# Fitting a nanobody to a butanediol dehydrogenase

How do you fill a cleft lined with both oily side chains and polar groups? Covering the oily parts is favorable, but each polar group stripped of water needs a new partner. Here a nanobody faces that problem on meso-butanediol dehydrogenase/(S,S)-butanediol dehydrogenase/diacetyl reductase from Pseudomonadota. Nothing is measured: all structures and binding effects are computed predictions.

Target: MGAGQPSGRLDVLVNNAGMMQEALAEDMTLADWERNIAVNLTTPFMLIKAALPHLRASTGAIVNIGSIEGLGSNPKHAAYCASKAGLHGLTRAIAIDHGAEGIRCNAVAPGWIDTDLNVDFIESMPDPQAFRRAIGRIHPVGRTGRPEEVASLVAWLASPEAGFVTGQVWTIDGGRMAKLSLP

Starting nanobody: DVQLVESGGGLVQPGGSLRLSCAASGFTSNIIIMGWFRQAPGKEREFIGAIEVLDGRTYYAVSEKGRFTISRDNSKNTLYLQMNSLRPEDTAVYYCAAYTLAGFDIHGRIYEYWGQGTLVTVSS

This is the structural model for those sequences.
């Protein structure tokens, strides 16, 4: 998915697959649970496993797209939160096991990001600007994030400028996880 | 997983007032906006106004400004629509809507929930 062409060299793997399903634990079937784990955690693991020989050859980097829901939670997100926390744990493990080989592994943990699907939904509403403001106010910076902002951090983490950066989970959430609410 | 039940509709004379309620139940903690819509016979569903759950800020369709007021009781998860100076043109089924966020990351989704509606008839 993030593998490079040509010449067969792979310098960077970006794991960006994910899915979200809401259910209380008592309402989620084992099959649903396993599908969430498979998409959000097992697939990144399998891609890392396949990529390691190539990343070793190139002294490359891995960036996993996690979530602030790998650090906190919202109602009905048990499988999602578990899978993203697992991906954050996998990030640390890969960094420790392969750092001596020159391979770095980091995760980003985004807050709300304006994807095409979400933007299209909001634009279909009678007052899209009010919707954007309401979602934006969840974040201390007062707005939602853009995909290119996440991509910029991913690119930096993958670059030689981040050569001493590995095993870390980088929040990019407009301050959401740093916020404490007062009455 | 959010259930919305409107109430308070009925027959009212022109110039009268009516207060509609919308009780939200189920998983309401993720609701960020609630709103009111209406649909007159043979017409498209029309936006009336909405309220932001966290701040209490309200906004209205331009045509309804001044006659209708939206409010919410946080302790009861109940949205209200106060309608004053009613006209025969206000005859419609009135619907409550709620919008939730699922997930915070690049895979987040917005979900939309609707009540079944309550009929308001304004007739001399």
């Amino acid at each position: 998915m993030g593998a490079g062409q040509p010449s067969g060299r792979l310098d960077v793997l970006v794991n960006n697959a994910g899915m979200m399903q809401e259910a209380l634990a008592e309402d989620m079937t084992l099959a649903d649970w396993e599908r969430n784990i498979a998409v959000n955690l097992t697939t990144p693991f399998m891609l890392i496993k396949a990529a390691l020989p190539h990343l070793r050859a190139s002294t490359g980097a891995i960036v996993n797209i996690g979530s602030i829901e790998g650090l906190g939670s919202n109602p009905k997100h048990a499988a999602y939160c578990a899978s993203k926390a697992g991906l954050h744990g996998l990030t640390r493990a890969i960094a420790i096991d392969h750092g001596a080989e020159g391979i770095r592994c980091n995760a980003v943990a985004p807050g709300w990001i304006d994807t095409d699907l979400n933007v299209d939904f909001i634009e279909s509403m009678p007052d899209p600007q009010a919707f954007r403001r309401a979602i934006g106010r969840i974040h201390p910076v007062g707005r939602t994030g853009r995909p290119e902002e996440v991509a910029s951090l991913v690119a930096w983490l993958a670059s030689p400028e981040a050569g001493f950066v590995t095993g870390q989970v980088w929040t990019i959430d407009g301050g959401r996880m740093a916020k404490l609410s007062l009455p | 997983d959010v259930q919305l039940v409107e109430s308070g509709g009925g027959l009212v004379q022109p110039g009268g007032s009516l207060r509609l309620s919308c009780a939200a139940s189920g998983f309401t903690s993720n609701i960020i906006i609630m709103g009111w819509f209406r649909q007159a016979p043979g017409k498209e569903r029309e936006f009336i106004g909405a309220i932001e759950v966290l701040d209490g800020r309200t906004y209205y369709a331009v045509s309804e400004k001044g006659r209708f007021t939206i409010s919410r009781d946080n302790s009861k998860n109940t949205l209200y629509l106060q309608m004053n100076s009613l006209r025969p043109e206000d005859t419609a089924v009135y619907y409550c809507a709620a919008y939730t966020l699922a997930g915070f990351d690049i895979h987040g989704r917005i979900y939309e929930y609707w009540g079944q509606g309550t009929l308001v008839t304004v007739s001399s």

Numbering runs sequentially along each chain, not by an antibody scheme. CDR1, CDR2 and CDR3 are the nanobody's binding loops. Each trial makes replacements in the working design, the best nanobody so far.

## I32M, D105M and R109L

A basic question first: what do I32M, D105M and R109L do to affinity? They sharply reduce predicted affinity, so the start remains the working design.

In CDR1, I32 rests against target I135. In CDR3, D105 hydrogen-bonds to target S67 and Y80, and R109 leans on target L117. The variant has no reliable placement. Methionine cannot reproduce aspartate's hydrogen bonds, though any of these replacements could be responsible.

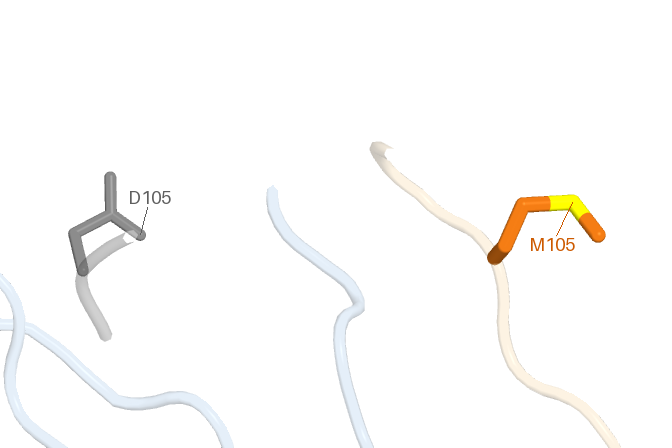
D105M, with the old binder laid onto the new pose, the old side chain gray and the new orange; target residues, blue elsewhere, are too distant to draw. These views use one predicted model apiece and draw its polar contacts as dashes; the text counts only contacts that most of the models share.

## Y59R, L101V and I106L

Is binding lost with Y59R, L101V and I106L? No, predicted binding improves, and all three enter the working design.

In CDR2, Y59 lies against target D127 and A130; arginine gives up the alanine but forms a salt bridge with the aspartate. In CDR3, V101 keeps leucine's contacts with target W112 and I135, while L106 retains target I113 and loses I65. The new charge pair may help, but its contribution is not isolated.

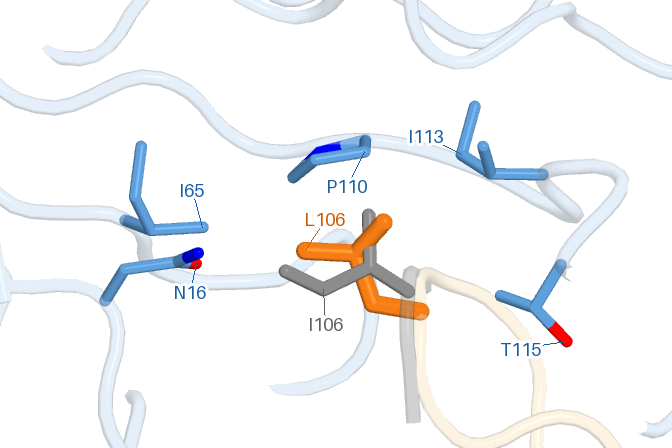
I106L beside target I65, P110 and I113.

## F104R, L106Y and I110Q

How would F104R, L106Y and I110Q change engagement with the target? They greatly weaken modelled engagement and are dropped.

These CDR3 positions cover largely oily surfaces: F104 meets target I68, W112 and I138, L106 meets target I113, and I110 nestles among target W112, F121, I122, F131 and I135. No convincing complex emerges afterward, plausibly because burying polar groups there is costly.

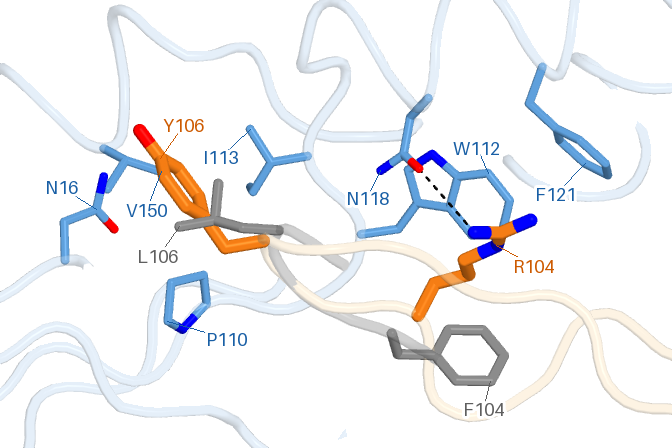
F104R and L106Y with target W112, I113 and F121.

## R59Y, V101L, A102R and Y111R

Does binding survive R59Y, V101L, A102R and Y111R intact? Yes, and it is predicted to improve, making this the working design.

Y59 and L101 return to their original contacts, so the salt bridge to target D127 is dispensable. In CDR3, R102 touches target E22 as alanine did, while R111 has no steady partner where tyrosine grazed that glutamate. Positive charge near an acid might help, but neither arginine forms a salt bridge, and the contacts do not clearly explain the gain.

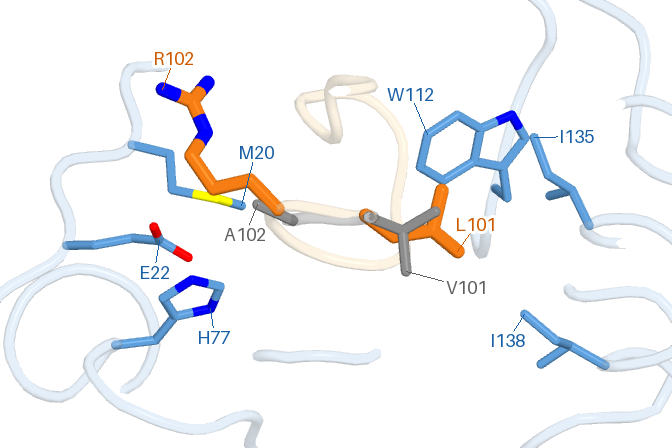
V101L and A102R with target M20, E22, W112 and I135.

## I33L, F104L and H107G

Is the combination of I33L, F104L and H107G an upgrade? No, it is a large predicted downgrade and is set aside.

I33 in CDR1 sits against target A130, F131 and A134. In CDR3, F104 touches target N74, I138 and R176, and H107 touches target G18. The variant cannot be placed with confidence. Altered packing or a floppier, glycine-rich loop could each contribute.

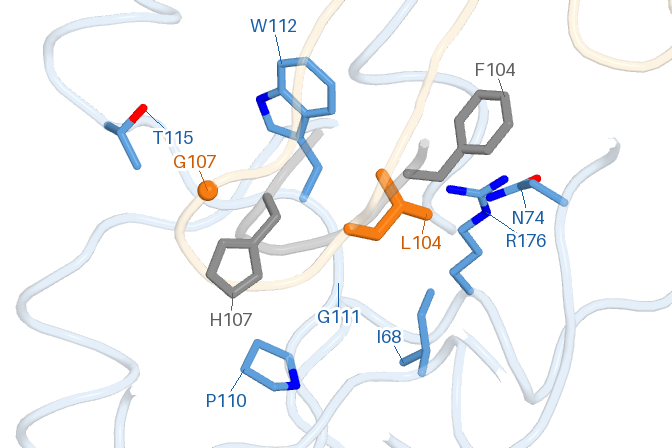
F104L and H107G with target I68, N74, W112 and R176.

## G108L

What, simply put, does G108L do to affinity? It cuts computed affinity severely, so glycine stays.

The backbone of G108 in CDR3 hydrogen-bonds to target N118. With leucine, the nanobody finds no dependable fit. The loop probably needs either glycine's small size or the backbone angles it permits.

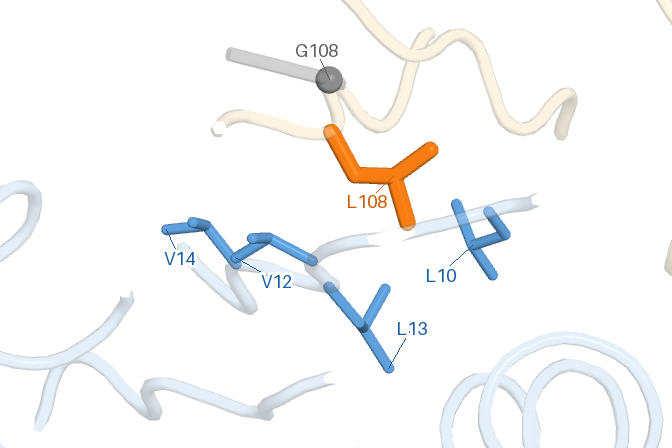
G108L, with the old binder laid onto the new pose, near target L10, V12, L13 and V14.

## F104I, D105E, L106Y and I110L

Is binding lost with F104I, D105E, L106Y and I110L? Yes, predicted binding declines steeply, and none is kept.

Beforehand, D105 bonds to target S67 and Y80 while the other three CDR3 residues pack against the cleft. Afterward, the binding geometry is uncertain. Glutamate preserves charge and leucine preserves oiliness, but both alter shape, and their effects cannot be separated from those of the other replacements.

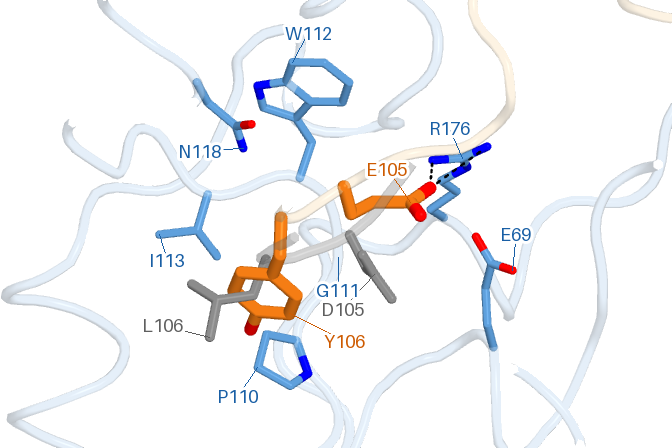
D105E and L106Y with target E69, P110, W112 and I113.

## L106F

How would L106F change engagement? It strengthens predicted engagement and joins the working design.

Leucine at this CDR3 position touches only target I113. Phenylalanine also reaches target I65, P110, P147 and V150, suggesting that its ring fills a hydrophobic pocket left partly empty. The loop adjusts too: the binder's D105 gains backbone hydrogen bonds with target G111 and I113, while its F104 loses one with target W112.

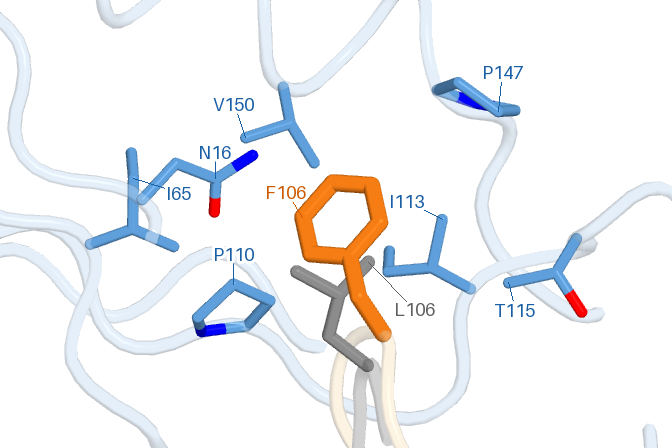
L106F among target I65, P110, I113, P147 and V150.

## R109H

Does binding survive R109H intact? No, modelled binding weakens drastically, and arginine is retained.

R109 in CDR3 lies against target L117, whereas the histidine variant has no trustworthy bound arrangement. Arginine's long, flexible stem may cover leucine better than a short ring can, although that contact hardly explains so large a loss.

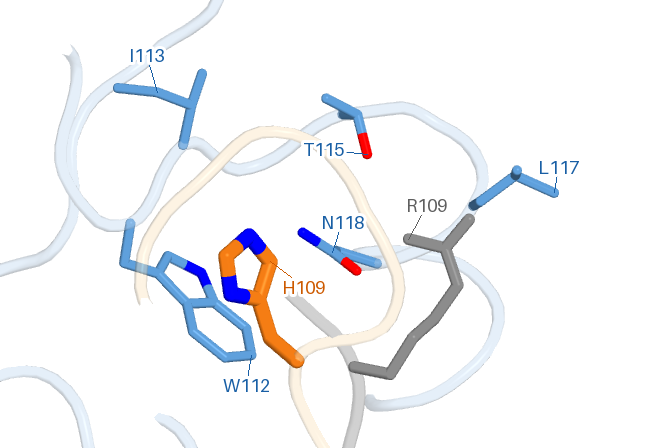
R109H with target T115, L117 and N118.

## E52Q, Y59L, G103E and F106W

Are E52Q, Y59L, G103E and F106W an upgrade? No, they are a major predicted downgrade, and the working design stands.

In CDR2, E52 forms a salt bridge with target R133, and Y59 covers target D127 and A130. In CDR3, G103 skims target residues including E69, and F106 occupies its pocket. The new complex is too uncertain to read. A lost charge pair, repulsion between acids and an overfilled pocket are all possible causes.

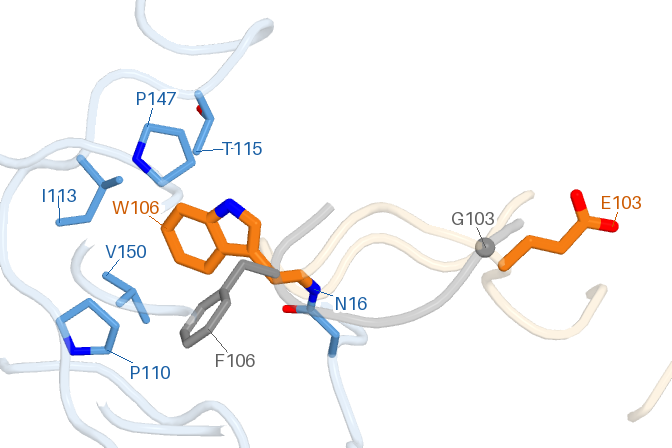
F106W and G103E, with the old binder laid onto the new pose, near target P110, I113, P147 and V150.

## T28L, Y59I, D105T and R109Y

Back to basics: what do T28L, Y59I, D105T and R109Y do to affinity? They lower expected affinity greatly and are discarded.

In CDR1, L28 loses threonine's contact with target P75, and in CDR2, I59 loses target A130. In CDR3, T105 still touches target S67 but no longer hydrogen-bonds to it, Y80 or G111. Y109 leaves target L117 to hydrogen-bond with target E22, which also gains a salt bridge from the binder's R102. These new bonds apparently cannot offset the losses.

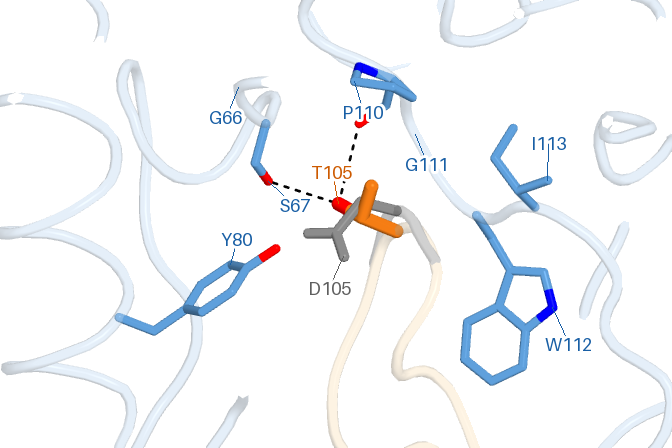
D105T with target S67, Y80, P110 and I113.

## R57Q, Y59K, F106Y and G108V

Is binding lost with R57Q, Y59K, F106Y and G108V? Yes, computed binding falls heavily, so nothing carries forward.

In CDR2, R57Q removes a positive charge beside target R133, and Y59K adds one where tyrosine met target D127. Both sound helpful, yet no credible fit results. A hydroxyl in the oily pocket, or a branched side chain where glycine meets target N118, may outweigh any benefit.

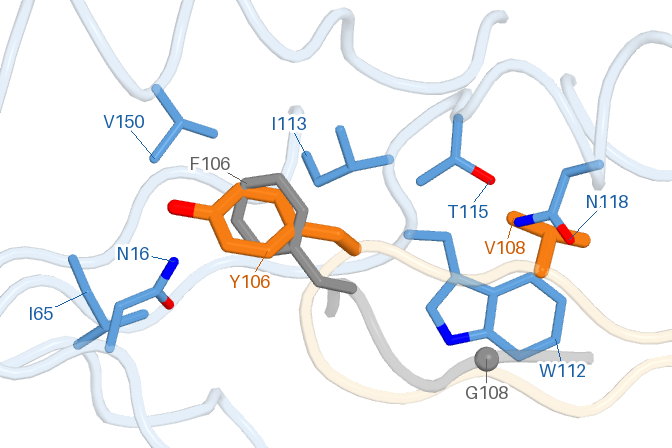
F106Y and G108V with target I65, I113, N118 and V150.

## D105Y

How would D105Y change engagement? It is predicted to weaken it dramatically, and aspartate stays.

The compact carboxylate of this CDR3 residue accepts hydrogen bonds from target S67 and Y80. Tyrosine leaves the nanobody without a well-defined position, probably because its bulky ring cannot recreate that arrangement.

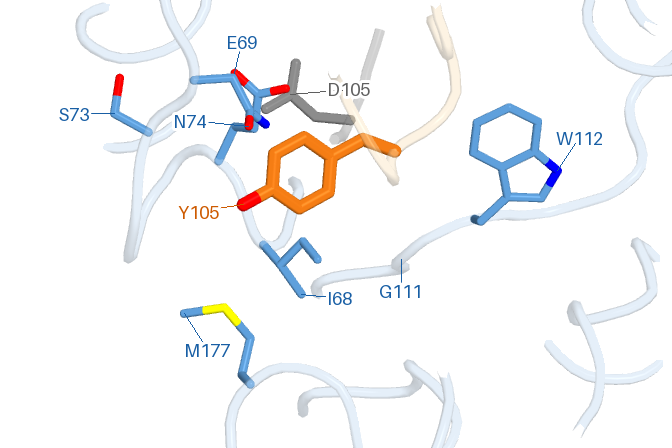
D105Y, with the old binder laid onto the new pose, near target I68, E69, N74 and W112.

## Y99F, R102A, F106I and R109P

Does binding survive Y99F, R102A, F106I and R109P intact? No, predicted binding is far weaker, and the working design is unchanged.

Within CDR3, Y99 contacts target F121, M125 and F131, R102 contacts target M20 and E22, F106 fills its pocket, and R109 covers target L117. The variant's contacts cannot be assigned reliably. Isoleucine may underfill the pocket and proline may distort the loop, but neither is tested alone.

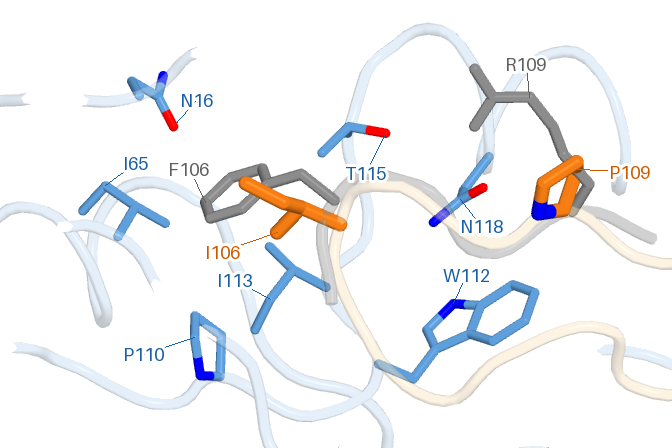
F106I and R109P with target I65, P110, I113 and N118.

## D105N

Is D105N an upgrade? No, it is a severe computed downgrade and is not kept.

Asparagine nearly matches aspartate in size, yet the CDR3 grip on target S67 and Y80 gives way to an uncertain placement. The replacement removes the charge and turns an acceptor oxygen into a donor group. Together with the other variants here, this suggests that the target's hydroxyls favor a short carboxylate.

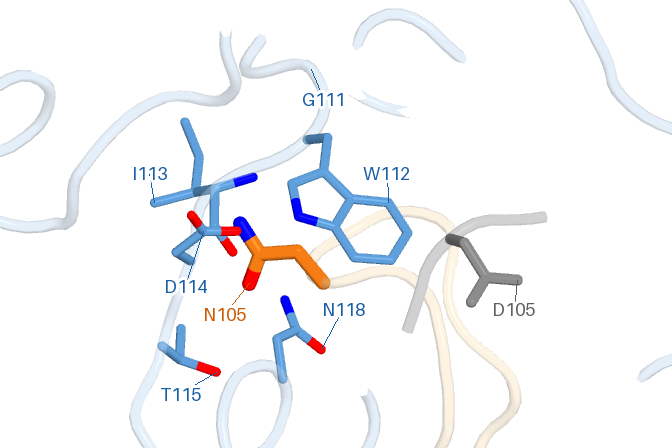
D105N, with the old binder laid onto the new pose, near target G111, W112 and I113.

## The resulting design

The best design overall is the one produced by L106F. It differs from the start by A102R, I106F and Y111R, and its predicted binding is far better, with a confidently modelled interface.

Final nanobody: DVQLVESGGGLVQPGGSLRLSCAASGFTSNIIIMGWFRQAPGKEREFIGAIEVLDGRTYYAVSEKGRFTISRDNSKNTLYLQMNSLRPEDTAVYYCAAYTLRGFDFHGRIREYWGQGTLVTVSS

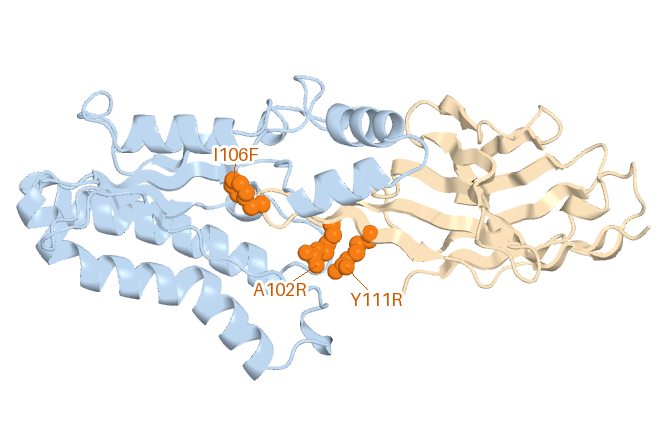
The whole final complex, with the target pale blue, the binder pale orange and side chains that differ from the start as orange spheres.

## What this target wants

The predictions favor a CDR3 with a precise polar anchor amid hydrophobic packing. Single replacements support aspartate at 105 for target S67 and Y80, phenylalanine at 106 for the pocket around target I113, glycine at 108 beside target N118, and arginine at 109 against target L117.

Contacts and grouped replacements give weaker support to aromatic binder residues at 99 and 104, aliphatic ones at 32, 33, 101 and 110, and an acid at 52 facing target R133.

The predictions argue against neutralizing or enlarging the binder's D105, adding bulk at 108 and, less certainly, putting polar groups at 104, 106 or 110. Even a replacement that looks conservative can be costly in this cleft.